# Designing a nanobody against a Mesorhizobium toxin

The target is a cytotoxic translational repressor from a toxin-antitoxin system of Mesorhizobium ephedrae, possibly just one domain of the protein.

Target sequence: MKEIAYSKAALKALMRMPANTAALIRSKIEQYAREPETLANNVKTLAGMDGVLRLRVGDWRVVFTETGDVVAIIRVAPRGGAYE

The binder is a 125-residue nanobody, numbered sequentially along its chain instead of by an antibody scheme.

Starting design: QVQLVESGGGSVQAGGSLRLSCAASGSILSLFSMGWFRQAPGKEREGVAALIIRLGWTYYANSVKGRFTVSLDNAKNTVYLQMNSLKPEDTALYYCAATREIHVRFLSPSSYDYWGQGTQVTVSA

A model of the two together, with the target as the first chain:
Amino acid sequence: MKEIAYSKAALKALMRMPANTAALIRSKIEQYAREPETLANNVKTLAGMDGVLRLRVGDWRVVFTETGDVVAIIRVAPRGGAYE
Amino acid sequence: QVQLVESGGGSVQAGGSLRLSCAASGSILSLFSMGWFRQAPGKEREGVAALIIRLGWTYYANSVKGRFTVSLDNAKNTVYLQMNSLKPEDTALYYCAATREIHVRFLSPSSYDYWGQGTQVTVSA
Repeated sequence: MKEIAYSKAALKALMRMPANTAALIRSKIEQYAREPETLANNVKTLAGMDGVLRLRVGDWRVVFTETGDVVAIIRVAPRGGAYE
Repeated sequence: QVQLVESGGGSVQAGGSLRLSCAASGSILSLFSMGWFRQAPGKEREGVAALIIRLGWTYYANSVKGRFTVSLDNAKNTVYLQMNSLKPEDTALYYCAATREIHVRFLSPSSYDYWGQGTQVTVSA
């Protein structure tokens, strides 16, 4: 399983949502880091941003990068958030 | 300001268990994170375990994973460190620490603003 690193912005967003929603998002990020193929349909590359990916979790989007052994969580935002 | 008071230290044989407590004088829910640190004589203070209060997320140094568990009792405004399968190398002065500021280096002493006075843990072979 790759290492997961959260940005300050991602942590701030997670703390502002309901606890069960934050737990679901964490579990999906961990699933991706362990078994990315199981979430392939939920992952897309963001247009115009080389190496930046988006994971869909219900009405939420996890913006991240992935290098070697690390999944770096940049932002967590609702649908229609900062990357649209 | 937040005051932190550790308790529960003592002497045990290798393989034994201890539970440390860290009582906070202010509301623990106003904090971002709390951490446990330790310092053996002649060594630098090192991170042992940490908790992001609002998320309930825990982090552990590799040397203690599977043996130590952090927990929160919000009603008592207290964080615990359950230490099982203790080894002589766990001997140290243990501190709890806290901060209100969001950070990402959970086991780094420099990330924490408030510190307790420490409680001694001694593990004999």

The site spans a target strand (Glu3 to Tyr6), a loop at Ser7, and helical surface that includes Lys8, Leu11, Leu14, Met15 and Arg26. Every structure and binding verdict here comes from computation, not experiment. Each round mutates the nanobody that is the running best.

1. Would Phe32Trp in CDR1 and Leu55Val in CDR2 loosen the starting design's grip? Yes, the predicted grip is far weaker. Both original residues lie against the target's Met15, and Leu55 also reaches Leu14, but the variant cannot be placed reliably. Valine may fall short of this greasy patch, or tryptophan may crowd it.

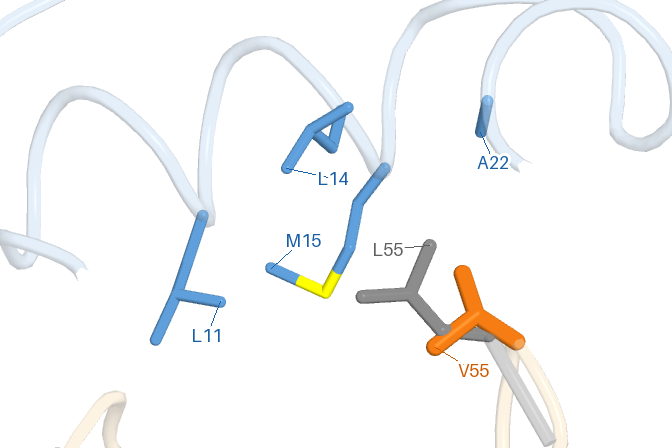
Leu55Val, laid onto the earlier pose, near target Leu11, Leu14 and Met15, with the old side chain gray, the new one orange and target residues blue. Throughout, dashed lines are the polar contacts of just the one model drawn; the discussion ignores those that don't recur across predictions.

2. With Arg54Gln in CDR2 and Val104Gly in CDR3, would the binder hold on more firmly? Yes, the model says more firmly, and this becomes the running best. Gln54 keeps the contact with target Met15, while Gly104 gives up valine's packing against Ser7 and Lys8 and just grazes Ala5, Tyr6 and Leu11. Elsewhere, the binder's Trp57 reaches Ala22, its Thr58 makes a backbone hydrogen bond to Arg26, and its Arg105 forms a salt bridge with Glu3. Glycine may let the loop settle closer, or dropping a positive charge may suit a helix bearing lysines.

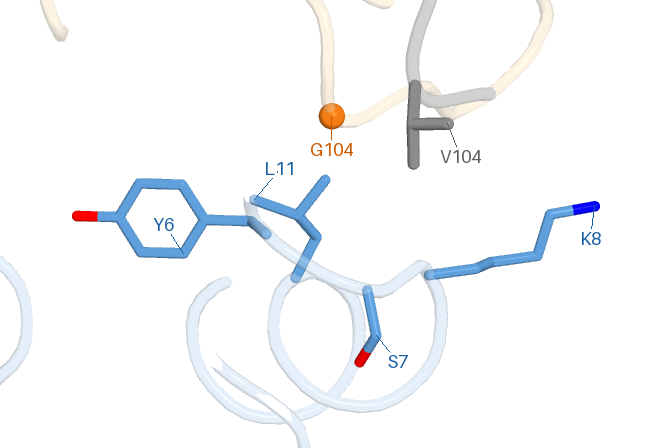
Val104Gly beside target Tyr6, Ser7, Lys8 and Leu11.

3. Do Thr58Ser in CDR2 and Phe106Leu in CDR3 cost any binding? Yes, predicted binding drops. Ser58 preserves the backbone bond to target Arg26, but Leu106 finds no lasting contact where phenylalanine lay against Tyr6 and Leu11. The salt bridge to Glu3 also goes, although binder Gln54 gains a hydrogen bond to the Met15 backbone. The missing ring looks the likelier cause.

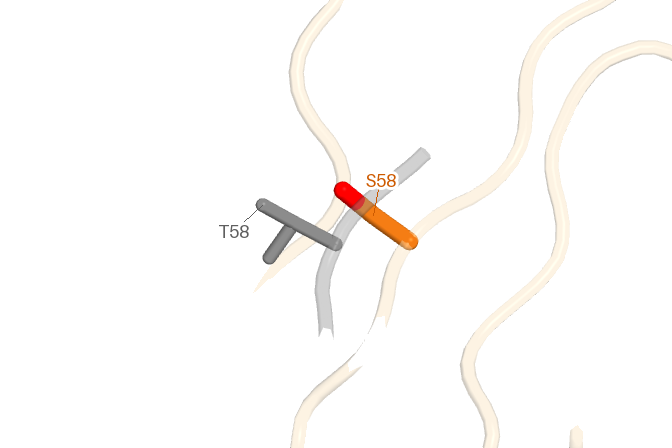
Thr58Ser, with no target residue close enough to be drawn.

4. If we made Leu55Phe and Ile102Asn, would the binder lose grip? Yes, the modelled grip loosens sharply, and no dependable pose emerges. In the running best, Leu55 covers target Leu14 and Met15, while Ile102 in CDR3 nestles among Lys8, Leu11, Lys12 and Met15. Polar asparagine probably suits those hydrocarbon surfaces poorly, though the bulkier phenylalanine could also be responsible.

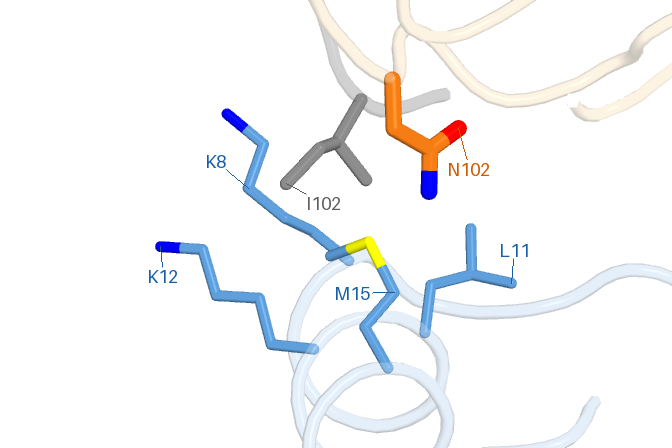
Ile102Asn, laid onto the earlier pose, among target Lys8, Leu11, Lys12 and Met15.

5. Would His103Gly and Arg105Ile, both in CDR3, give a firmer hold? Yes, the hold is predicted to improve, and both carry forward. Position 103 only brushes the target before and after. Ile105 trades the salt bridge for packing against target Glu3 and Ala5, which may pay because exposed salt bridges often contribute little and isoleucine suits a strand surface. Binder Tyr59 gains a hydrogen bond to Arg26 and Phe32 moves from Met15 to Leu11, while Trp57 leaves Leu14 and Ile102 leaves Lys12.

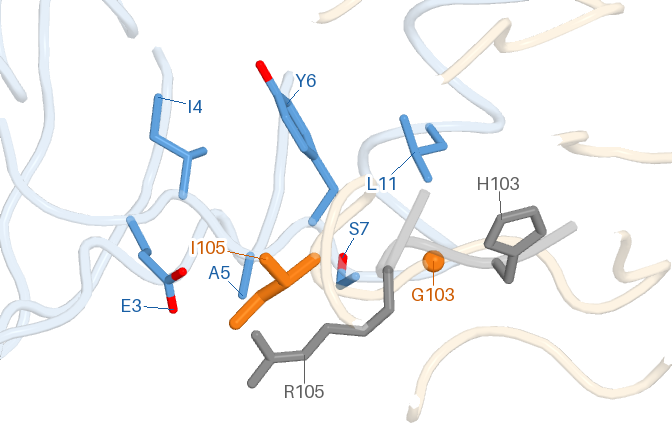
Arg105Ile and His103Gly alongside target Glu3 to Ser7 and Leu11.

6. Is there a binding cost to Ile102Trp and Phe106Tyr? Yes, a large one in the prediction, which yields no trustworthy pose. Ile102 had been fitting against target Lys8, Leu11 and Met15, and Phe106 against Tyr6 and Leu11. Both replacements are larger, and tyrosine brings a hydroxyl to a greasy contact, so either may spoil the fit.

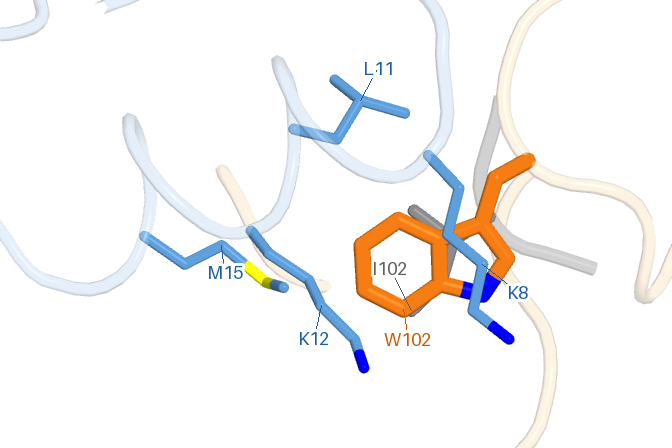
Ile102Trp with target Lys8, Leu11, Lys12 and Met15.

7. Would a variant carrying Trp57Gln and Ile105Arg lose its grip? Yes, its computed grip is much looser, and its placement is uncertain. The mutations remove a broad ring from target Tyr6, Ala22 and Arg26, and an isoleucine from Glu3 and Ala5. Earlier designs docked with arginine at 105, so suspicion falls mainly on losing the tryptophan.

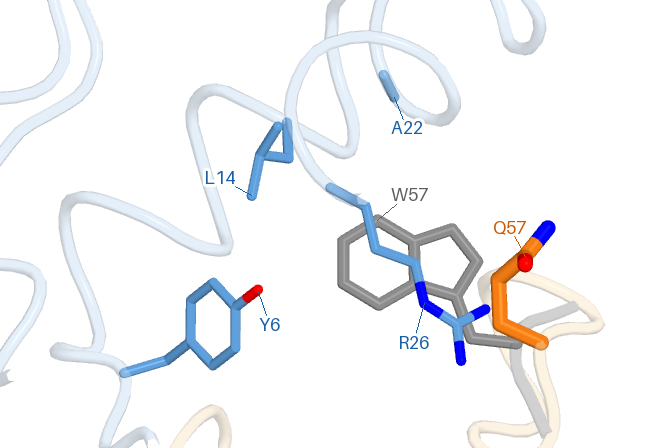
Trp57Gln, laid onto the earlier pose, near target Tyr6, Leu14, Ala22 and Arg26.

8. Given Phe32Ser and Met34Val in CDR1, would the binder hold more firmly? Yes, more firmly by the model's reckoning, making this the new running best. Ser32 gives up phenylalanine's contact with target Leu11, and position 34 has no stable contact either way. Binder Leu55 now reaches Leu11, Trp57 regains Leu14 and Ile102 regains Lys12. Against that, the Tyr59 hydrogen bond goes, as does the packing of Ile102 with Met15 and Ile105 with Glu3. A smaller CDR1 may give the other loops room, but the contacts don't clearly explain the gain.

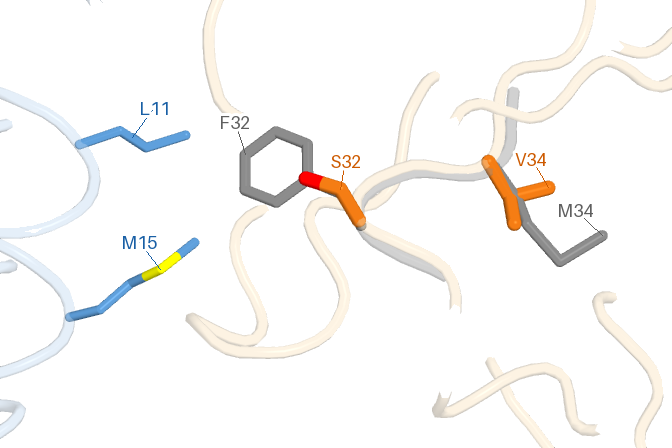
Phe32Ser and Met34Val, with target Leu11 and Met15.

9. Do Trp57Glu and Ile102Gln cost us anything? Yes, predicted binding falls steeply, with no convincing pose left. Trp57 spans target Tyr6, Leu14, Ala22 and Arg26, and Ile102 rests against Lys8, Leu11 and Lys12. Glutamate could in principle pair with Arg26, but two polar side chains probably cannot replace so much hydrophobic contact.

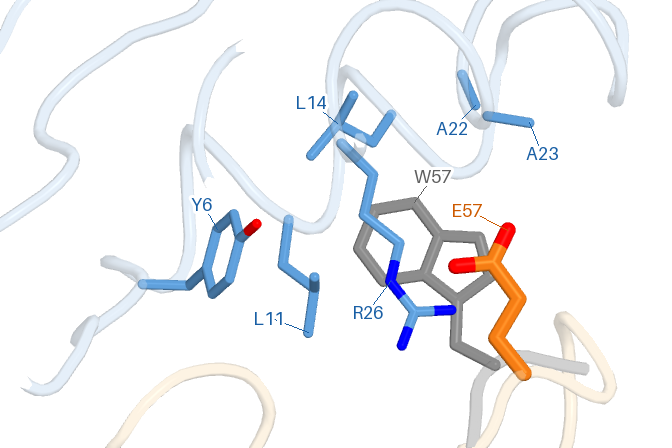
Trp57Glu, laid onto the earlier pose, near target Tyr6, Leu14, Ala22 and Arg26.

10. Would Ile52Tyr in CDR2 and Gly104Ala loosen the grip? Yes, greatly, according to a model that can no longer place the binder with confidence. In the running best, Ile52 only skims target Leu11, and Gly104 makes a backbone-to-backbone hydrogen bond with Tyr6. Even a methyl group might hinder that close approach, or the tyrosine may simply be too big.

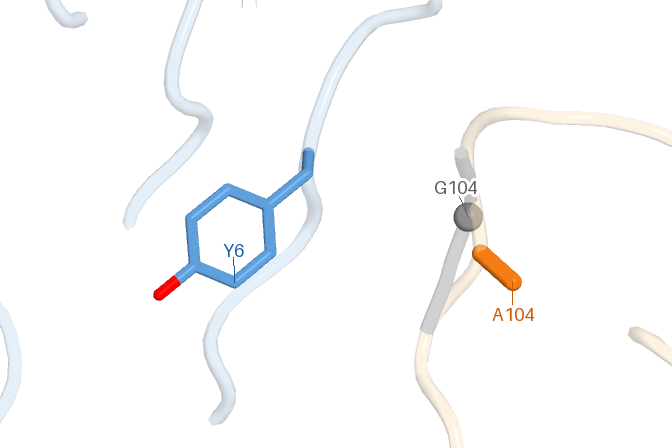
Gly104Ala next to target Tyr6.

11. With Ile52Pro and Phe106His, would the hold be firmer? No, it is expected to be far less firm, and the pose is unresolved. Histidine puts a smaller, more polar ring where Phe106 meets target Tyr6 and Leu11. Position 52 has little direct contact to lose, but proline could distort CDR2.

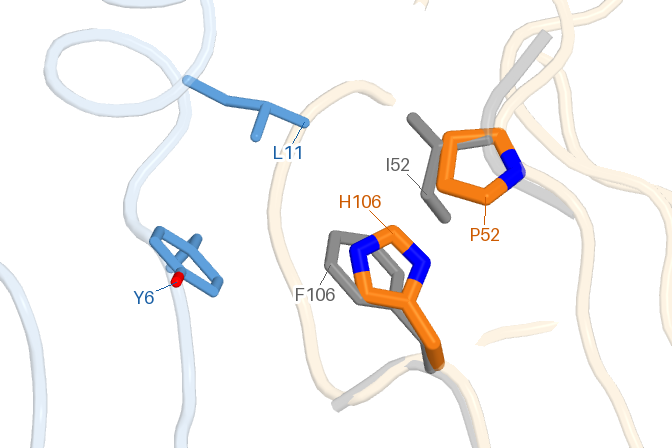
Phe106His and Ile52Pro, laid onto the earlier pose, with target Tyr6 and Leu11.

12. Do Tyr59Arg in CDR2 and Gly104Val come at a price? Yes, much of the predicted binding is lost. The pose shifts: Arg59 abandons tyrosine's packing against target Arg26 and only grazes Met1, Glu3 and Ile4. Val104 touches the strand lightly, without the bond to Tyr6, and binder Phe106 leaves Leu11. Arg26 may repel the new arginine, and valine, though it docked in the starting design, may obstruct the backbone pairing formed since.

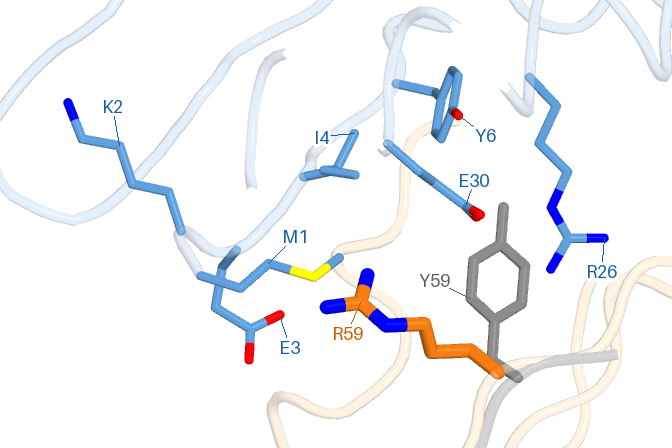
Tyr59Arg with target Met1 to Ile4, Tyr6, Arg26 and Glu30.

13. If Gly104Pro and Ile105Ser were made, would the grip slip? Yes, the computed grip is far weaker, with no reliable docking. Proline has no backbone NH and restricts the chain's shape, so it plausibly disrupts Gly104's pairing with target Tyr6. Serine also offers less surface than Ile105 does to Ala5.

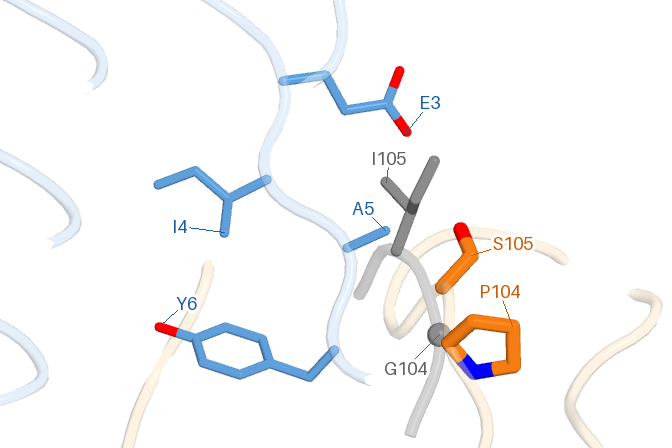
Gly104Pro and Ile105Ser along target Glu3, Ile4, Ala5 and Tyr6.

14. Would Thr58Ser with Phe106Ile hold the target more firmly? No, less firmly in the prediction. Ser58 again keeps the backbone bond to target Arg26. Ile106 retains Tyr6 and adds a backbone hydrogen bond with Ile4, but loses Leu11. Binder Glu101 gains packing and a salt bridge with Lys8, while Leu55 comes off Leu11, Tyr59 off Arg26 and Ile102 off Lys8. The new polar links apparently don't repay the lost packing.

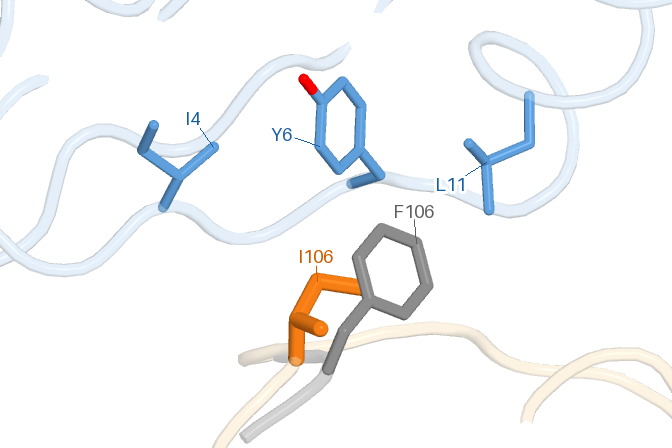
Phe106Ile with target Ile4, Tyr6 and Leu11.

15. Does pairing Tyr59His with Phe106Met cost binding? Yes, the modelled loss is large. His59 makes only glancing contact with target Glu3, Arg26 and Glu30, where tyrosine lay against Arg26. Met106 merely brushes Ile4 instead of covering Tyr6 and Leu11, and binder Leu55 also loses Leu11. Neither a smaller ring nor a flexible chain seems to reproduce the original packing.

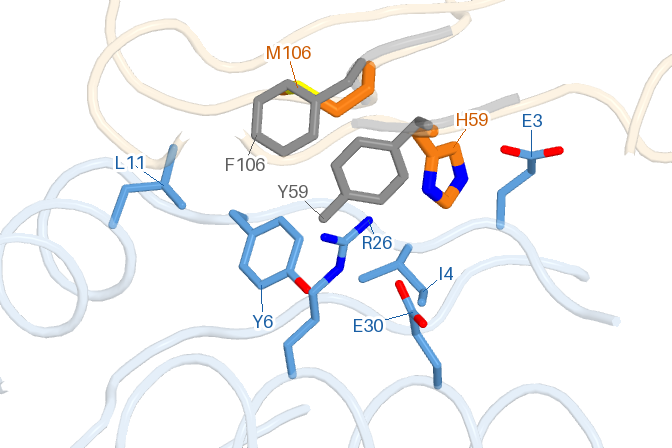
Tyr59His and Phe106Met with target Glu3, Ile4, Tyr6, Leu11, Arg26 and Glu30.

16. Would Trp57Phe and Thr58Ser weaken the grip? Yes, the predicted grip is much weaker, and no credible pose remains. Ser58 kept its bond to target Arg26 in rounds 3 and 14, which points toward position 57. Phenylalanine's single ring may be too small to bridge Tyr6, Leu14, Ala22 and Arg26 as tryptophan does.

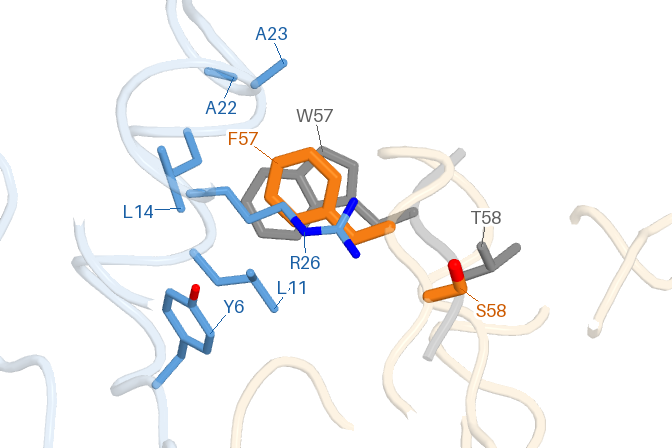
Trp57Phe and Thr58Ser with target Tyr6, Leu14, Ala22 and Arg26.

The best design overall comes from round 8 and carries Phe32Ser, Met34Val, Arg54Gln, His103Gly, Val104Gly and Arg105Ile. It has a confidently modelled interface and is predicted to bind far better than the start.

Final design: QVQLVESGGGSVQAGGSLRLSCAASGSILSLSSVGWFRQAPGKEREGVAALIIQLGWTYYANSVKGRFTVSLDNAKNTVYLQMNSLKPEDTALYYCAATREIGGIFLSPSSYDYWGQGTQVTVSA

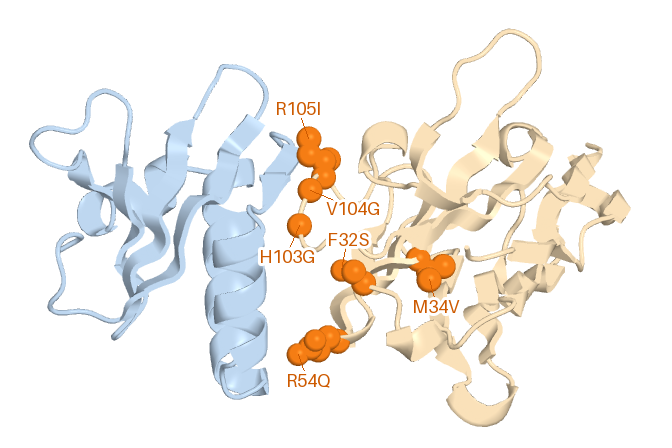
The final complex, with the target pale blue, the binder pale orange and side chains that differ from the start as orange spheres.

So what does this target want? Mutations always came in pairs, so each position's role is an inference. In CDR2, the predictions favor leucine at 55 against target Leu11, Leu14 and Met15, with neutral Gln54 beside Met15. They favor broad tryptophan at 57 across Tyr6, Leu14, Ala22 and Arg26, with the Thr58 backbone and Tyr59 ring also engaging Arg26.

In CDR3, they favor a medium-sized hydrophobic residue, Ile102, against the target's helix, and Gly103 and Gly104, the latter pairing its backbone with Tyr6. Ile105 rests against Ala5, and Phe106 bridges Tyr6 and Leu11. CDR1 can stay small at 32 and need not make lasting contact.

The predictions argue against replacing Trp57 or Phe106, even conservatively, against polar or bulky residues at 102, and against adding a side chain at 104. Here, close hydrophobic packing and backbone hydrogen bonds appear to matter more than salt bridges.